The target was a helix-turn-helix domain-containing protein from Nocardiopsaceae, possibly a single domain of it.

Target sequence: MTCAPLTRQELEKLPPVLDPPTAGRLLGIGRTTTYSLLAAGAFPAPAFRAGKRWRIPTAGVCHLLGIAYPPPPARETSESHEEEADDTHQ

Starting minibinder sequence: MSRKEAKKVIEDALEMLRKAEGDNEAVLDDAMGMLIDAAEQVYDEELADGVYDIIGAAAKRMAENPGKSKSKIMKKAAKKAIAFIDSLD

All structures and binding outcomes here were predicted by computation, and none was measured experimentally.

## Mutant 1: E40F

The sequence containing E40F was predicted to bind the target more loosely than the starting design, which remained the current lead. Binder E40, in helix 2, had lain close to the like-charged target D19. Phenylalanine removed that apparent repulsion, but the mutant could not be placed reliably on the target. An aromatic ring may have been a poor match for this charged neighbourhood.

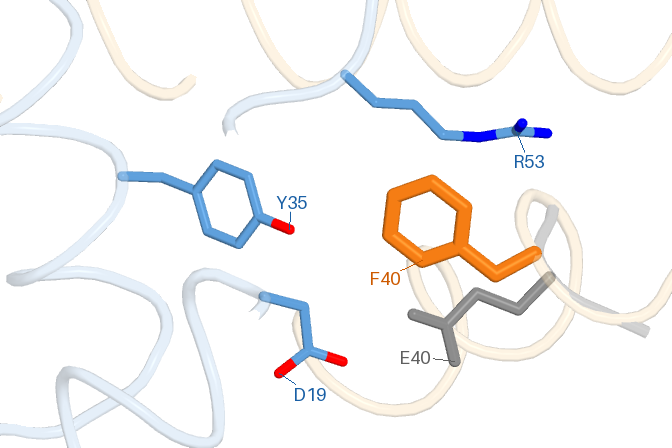
E40F laid onto the earlier design's pose near target D19, Y35 and R53, with the old side chain in gray, the new one in orange and target residues in blue. In every panel, a dashed line is a polar contact in that particular model; some don't hold up in repeat predictions, and the text doesn't count them.

## Mutant 2: A59W

Predicted binding strength for the A59W variant was lower than for the current lead. Binder A59, in helix 3, had rested its methyl group against target Y35. With tryptophan there, no dependable binding arrangement emerged, suggesting that the space beside the tyrosine was too small for an indole ring.

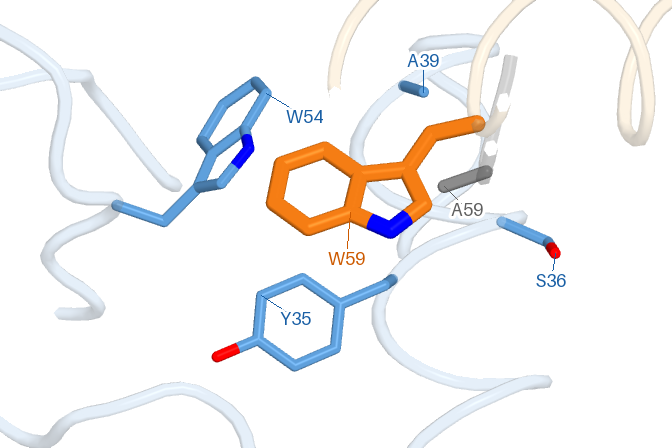
A59W with target Y35, S36, A39 and W54.

## Mutant 3: A39W, Y52T, A59N

The variant combining A39W, Y52T and A59N was computed to have lower affinity. In the binder, A39 of helix 2 had only grazed target R53, while Y52 and A59 of helix 3 had lain against target R53 and Y35, respectively. The mutant's position on the target was uncertain. Added bulk at 39 or 59, or the shorter side chain at 52, could each have contributed.

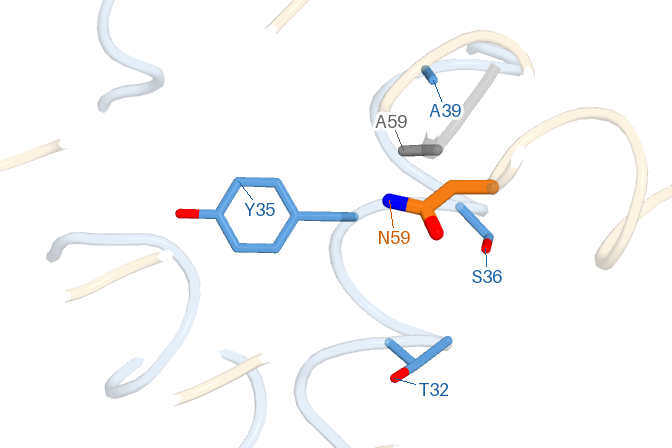
A59N with target T32, Y35, S36 and A39.

## Mutant 4: E25L, G56N, F84Y

Together, E25L, G56N and F84Y produced much tighter predicted binding, and this mutant became the current lead. None of the original residues had made steady contact with the target. Binder N56, in helix 3, now hydrogen-bonded to the backbone of target K52, and L25, in helix 2, brushed target T32. Y84, in helix 4, made no lasting contact.

Binder D29 gained hydrogen bonds to the backbone and side chain of target T32, and binder Y52 gained contact with target K52. Meanwhile, binder D29 and D30 lost their salt bridges to target R31, and D29 no longer packed against it. The new hydrogen bonds may have outweighed these losses, but no substitution could be credited individually.

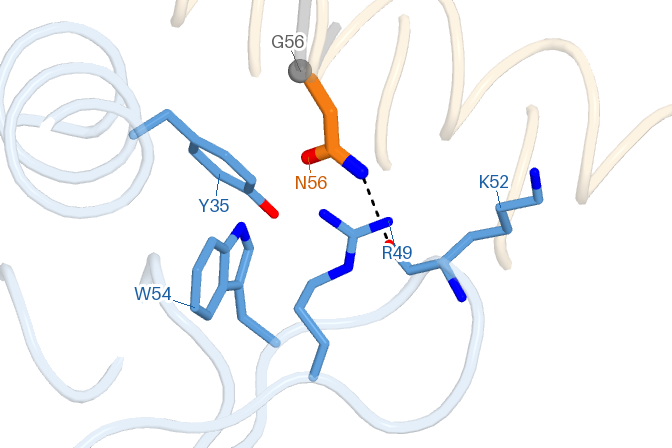
G56N with target Y35, R49, K52 and W54.

## Mutant 5: I36V

With I36V, affinity was expected to stay about the same, and the current lead was retained. Binder I36, in helix 2, had been in contact with target Y35, and valine preserved this. Binder D29 also gained a hydrogen bond from its backbone to target T32. A smaller β-branched side chain apparently sufficed to cover this part of the ring.

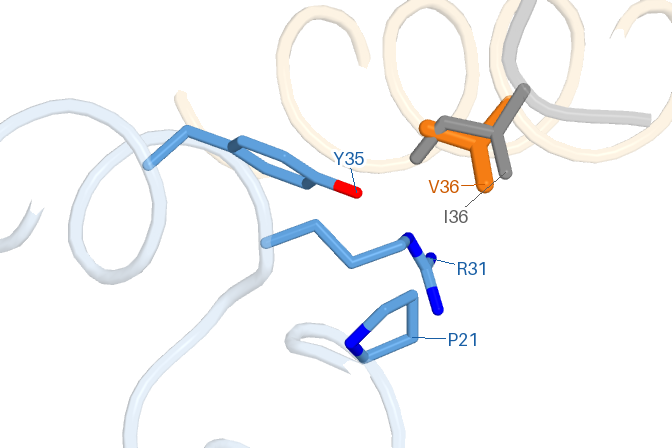
I36V with target P21, R31 and Y35.

## Mutant 6: Y52R

The sequence containing Y52R was predicted to bind about as tightly as the current lead and was not carried forward. Like the tyrosine, binder R52 lay along target K52 and R53, although it brought a positive charge close to R53. Binder I36 gained contact with target R31, while binder D29 lost its hydrogen bond to the R31 backbone and binder M32 lost contact with target Y35. Arginine's long side chain may have supplied enough packing to offset the repulsion.

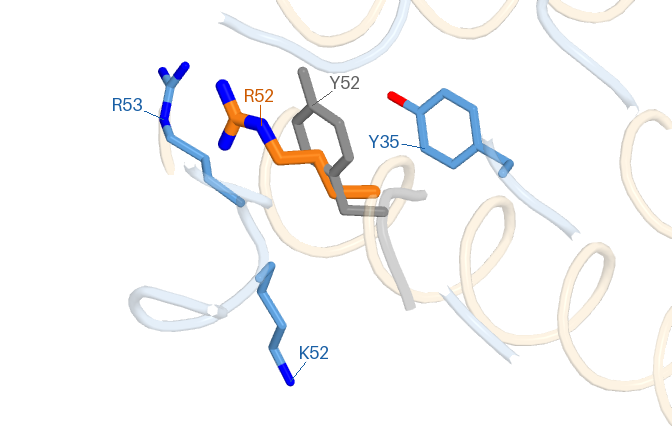
Y52R with target Y35, K52 and R53.

## Mutant 7: A59L

Modelled binding strength for the A59L variant was far below that of the current lead. Leucine replaced the binder alanine that sat against target Y35, and no reliable complex was obtained. Because leucine is also nonpolar, size was the likelier cause. This agreed with the earlier tryptophan and asparagine mutants, although asparagine had not been tested alone.

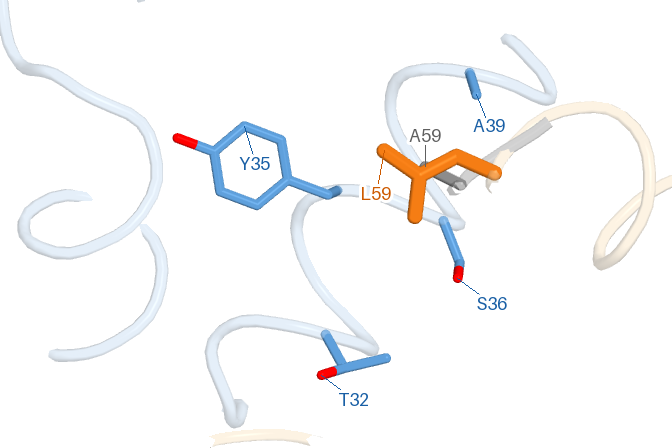
A59L with target T32, Y35, S36 and A39.

## Mutant 8: D29A

D29A was predicted to be strongly affinity-lowering. Binder D29, in helix 2, had lain against target G30 and hydrogen-bonded to the backbones of target R31 and T32 and to the T32 side chain. The alanine mutant had no well-defined binding position. A short carboxylate is well suited to accepting hydrogen bonds from exposed amides at the start of a helix, so the substitution probably removed an anchor.

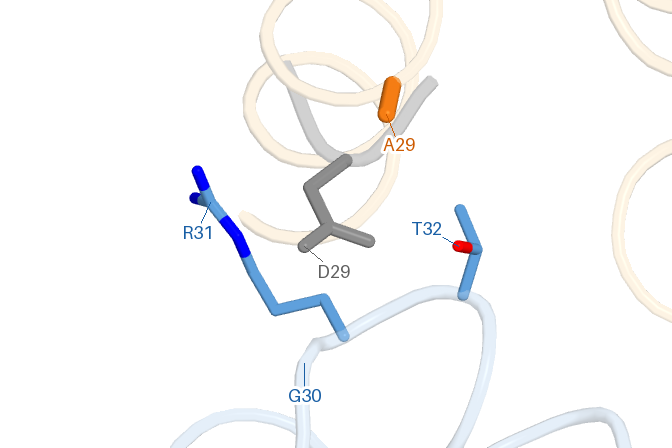
D29A with target G30, R31 and T32.

## Mutant 9: M32Y, I55L

The pair M32Y and I55L produced much weaker predicted binding. Binder M32, in helix 2, had contacted target R31 and Y35, and binder I55, in helix 3, had also met Y35. The mutant could not be positioned with confidence. A rigid ring at 32 or altered branching at 55 may have spoiled the fit around the target tyrosine, but their effects were not separated.

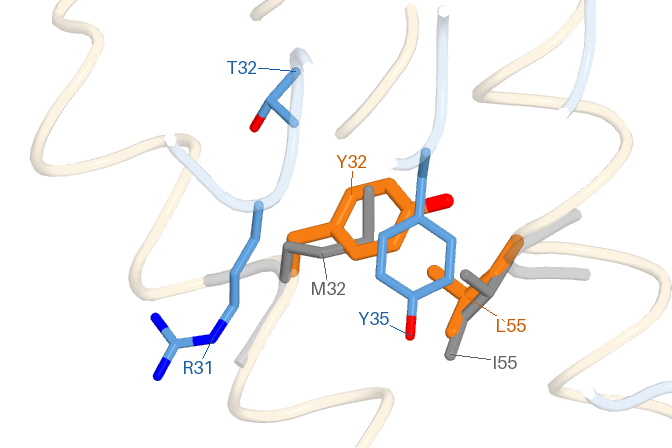
M32Y and I55L with target R31, T32 and Y35.

## Mutant 10: A39N

With A39N, affinity was expected to fall sharply. Binder A39 had made only glancing contact with target R53, and asparagine made no steady contact at all, while binder I36 gained contact with target R31. These small changes did not explain the loss. Asparagine favors helices less than alanine does, and both it and the earlier tryptophan are larger, so an effect on binder helix 2 was possible.

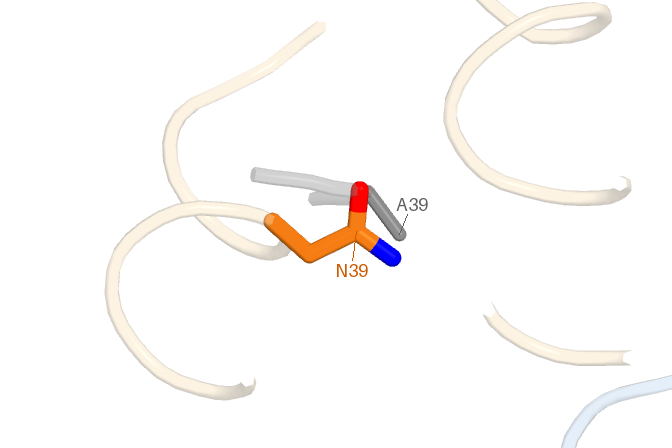
A39N, with no target residue close enough to be drawn.

## Mutant 11: M32I, Q41D

The sequence containing M32I and Q41D was predicted to bind more tightly and became the current lead. Binder I32 kept methionine's contacts with target R31 and Y35, and binder L25 now packed against target T32. Binder position 41, also in helix 2, had no steady target contact before or after. The compact, less flexible isoleucine may have fitted the site better, although a contribution from Q41D could not be excluded.

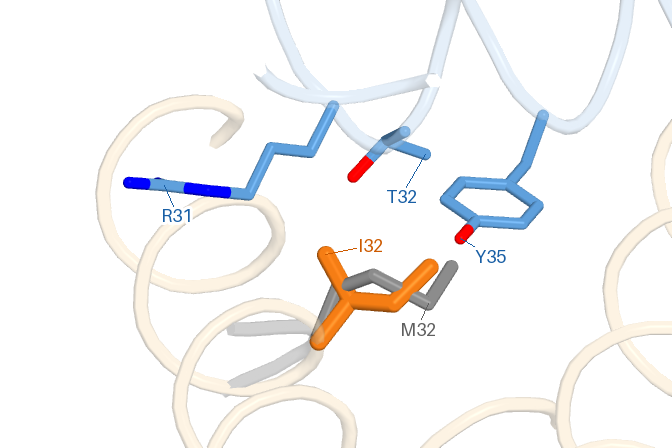
M32I with target R31, T32 and Y35.

## Mutant 12: M1P

Computed binding strength for the M1P variant was higher than for the current lead, which it replaced. Neither methionine nor proline, in the loop at the binder's N-terminus, made steady contact with the target. The contacts therefore offered no explanation for the gain.

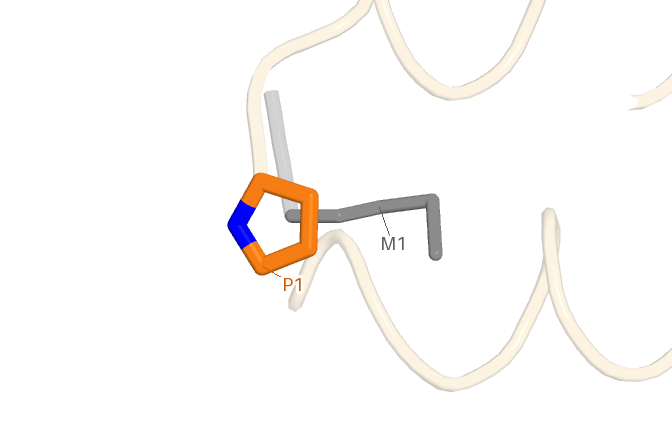
M1P, with no target residue near enough to be shown.

## Mutant 13: D29Q, I36P

The variant carrying D29Q and I36P was computed to have far lower affinity. Binder D29 had been hydrogen-bonded to target R31 and T32, and binder I36 had rested on target P21 and Y35. The mutant lacked a trustworthy binding arrangement. Glutamine is longer than aspartate and uncharged, while proline tends to distort the middle of a helix, so either could have been responsible.

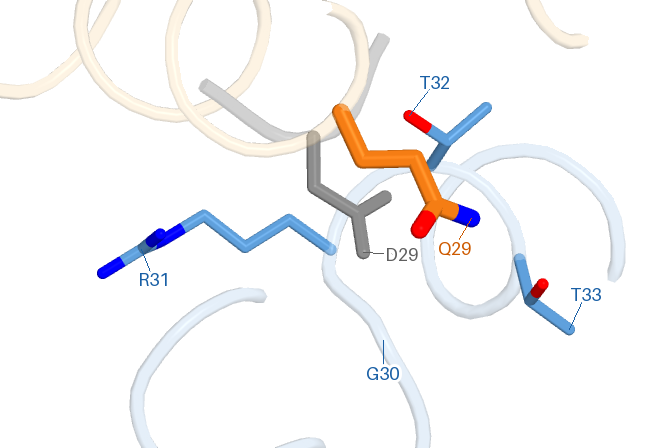
D29Q with target G30, R31, T32 and T33.

## Mutant 14: D49E, M62T, A63L

Combining D49E, M62T and A63L, all in binder helix 3, produced much weaker predicted binding. E49 kept the aspartate's contact with target K52 and salt bridge to target R53, and added a hydrogen bond to the K52 backbone. T62 exchanged methionine's packing on target T32 for a hydrogen bond to target S36. L63 pressed against target S36, A39 and A40, where alanine had only skimmed S36 and A40.

The backbone of binder D29 also lost its hydrogen bond to target T32. Reduced coverage of T32 or crowding by leucine may have outweighed the added contacts, but the cause was not isolated.

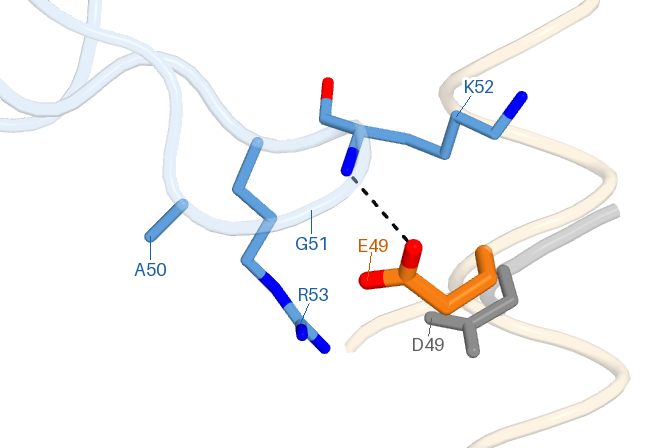
D49E with target A50, G51, K52 and R53.

## Mutant 15: D29F

With D29F, affinity was expected to decrease greatly. The hydrogen-bonding binder aspartate beside target G30, R31 and T32 gave way to a bulky nonpolar ring, and no reliable placement was found. Taken with D29A and the mutant containing D29Q, this suggested that the site needed aspartate's short reach and negative charge.

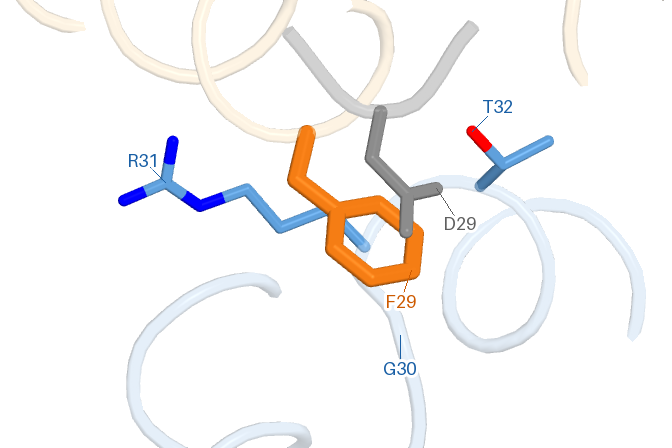
D29F with target G30, R31 and T32.

## Mutant 16: D49N

The sequence containing D49N was predicted to bind with essentially unchanged tightness, and the current lead stood. Binder N49 stayed against target K52 but lost the salt bridge to target R53. Binder M62 and A63 gained packing on target S36 and A39, respectively, while the backbone of binder D29 lost its hydrogen bond to target T32. The charge at 49 appeared dispensable, perhaps because other acidic binder residues also lay near R53.

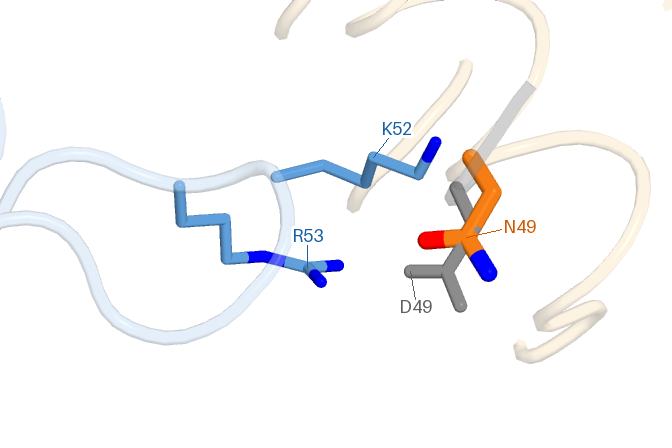
D49N with target K52 and R53.

## Mutant 17: I36M, D49L, Y52M

Predicted binding strength for the variant with I36M, D49L and Y52M was far lower than for the current lead. Binder I36 had contacted target P21 and Y35, while binder D49 and Y52 had both engaged target K52 and R53. The mutant's placement was unreliable. Changing the packing in both regions at once may have been too disruptive, though no single substitution could be blamed.

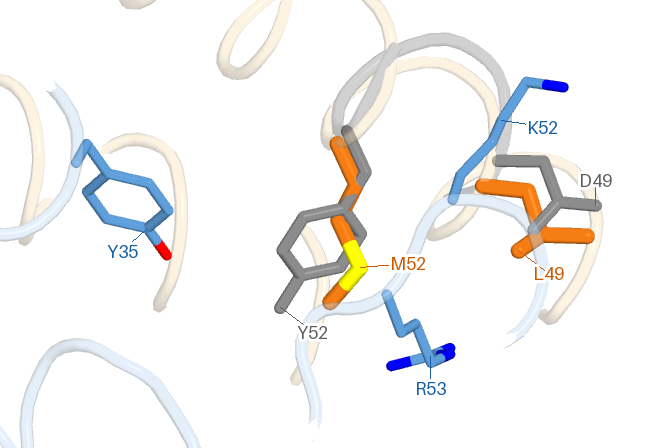
Y52M and D49L with target Y35, K52 and R53.

## Mutant 18: E40Y, K60V, M62T

The combination of E40Y, K60V and M62T was predicted to lower affinity substantially. In the current lead, binder E40 formed a salt bridge with target R53, binder K60 in helix 3 grazed target A39, and binder M62 lay on target T32. No dependable complex was obtained for the mutant. The result was consistent with the earlier mutants carrying E40F or M62T, but valine's low helix propensity could also have contributed.

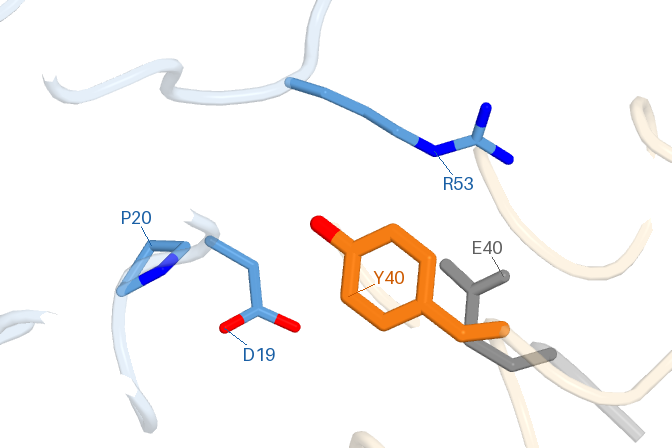
E40Y with target D19, P20 and R53.

## Mutant 19: Y43D, D49I

Y43D with D49I left predicted binding about unaltered, and the current lead was kept. Binder position 43, in a loop, made no steady target contact as either residue. Binder I49 lost the salt bridge to target R53 and only brushed target K52. As with D49N, this suggested that position 49 contributed little by itself.

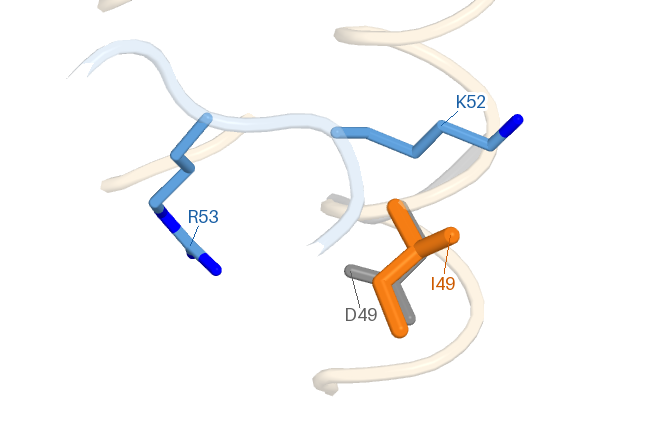
D49I with target K52 and R53.

## Final design and preferences of the target

The best design was mutant 12, which carried M1P, E25L, M32I, Q41D, G56N and F84Y. It had a confidently modelled interface and was predicted to bind far more tightly than the starting design.

Final sequence: PSRKEAKKVIEDALEMLRKAEGDNLAVLDDAIGMLIDAAEDVYDEELADGVYDIINAAAKRMAENPGKSKSKIMKKAAKKAIAYIDSLD

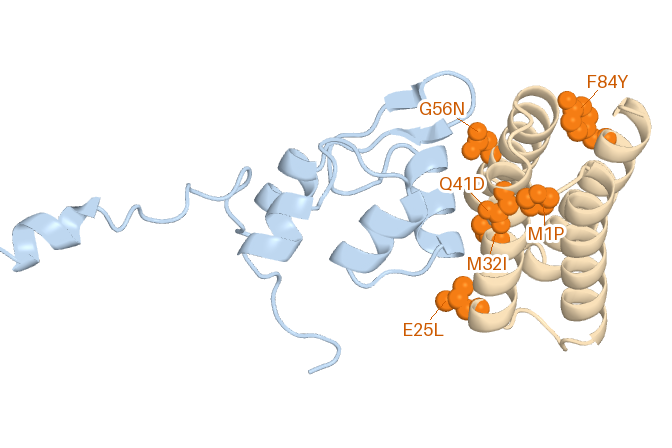
The final complex, with the target in pale blue, the binder in pale orange and side chains that differ from the start as orange spheres.

The predictions favored an aspartate at binder position 29, hydrogen-bonded to target R31 and T32. Around target Y35, they favored closely fitting nonpolar binder residues: isoleucine at 32 and 55, isoleucine or valine at 36, and alanine at 59. Binder L25 and M62 added nonpolar cover for target T32.

At target K52 and R53, the favored design used binder N56 to hydrogen-bond to the K52 backbone and a long side chain at 52, where arginine served about as well as tyrosine. Binder E40, E45 and D49 formed salt bridges with target R53, and binder D53 with target K52, although the charge at 49 was optional. The benefits of L25, I32 and N56 were inferred only from combined substitutions.

The predictions argued against replacing binder D29, enlarging binder A59 or A39, or placing an aromatic ring at binder position 40. Tyrosine at 32, proline or methionine at 36, and threonine at 62 were also suspect, but they appeared only alongside other substitutions.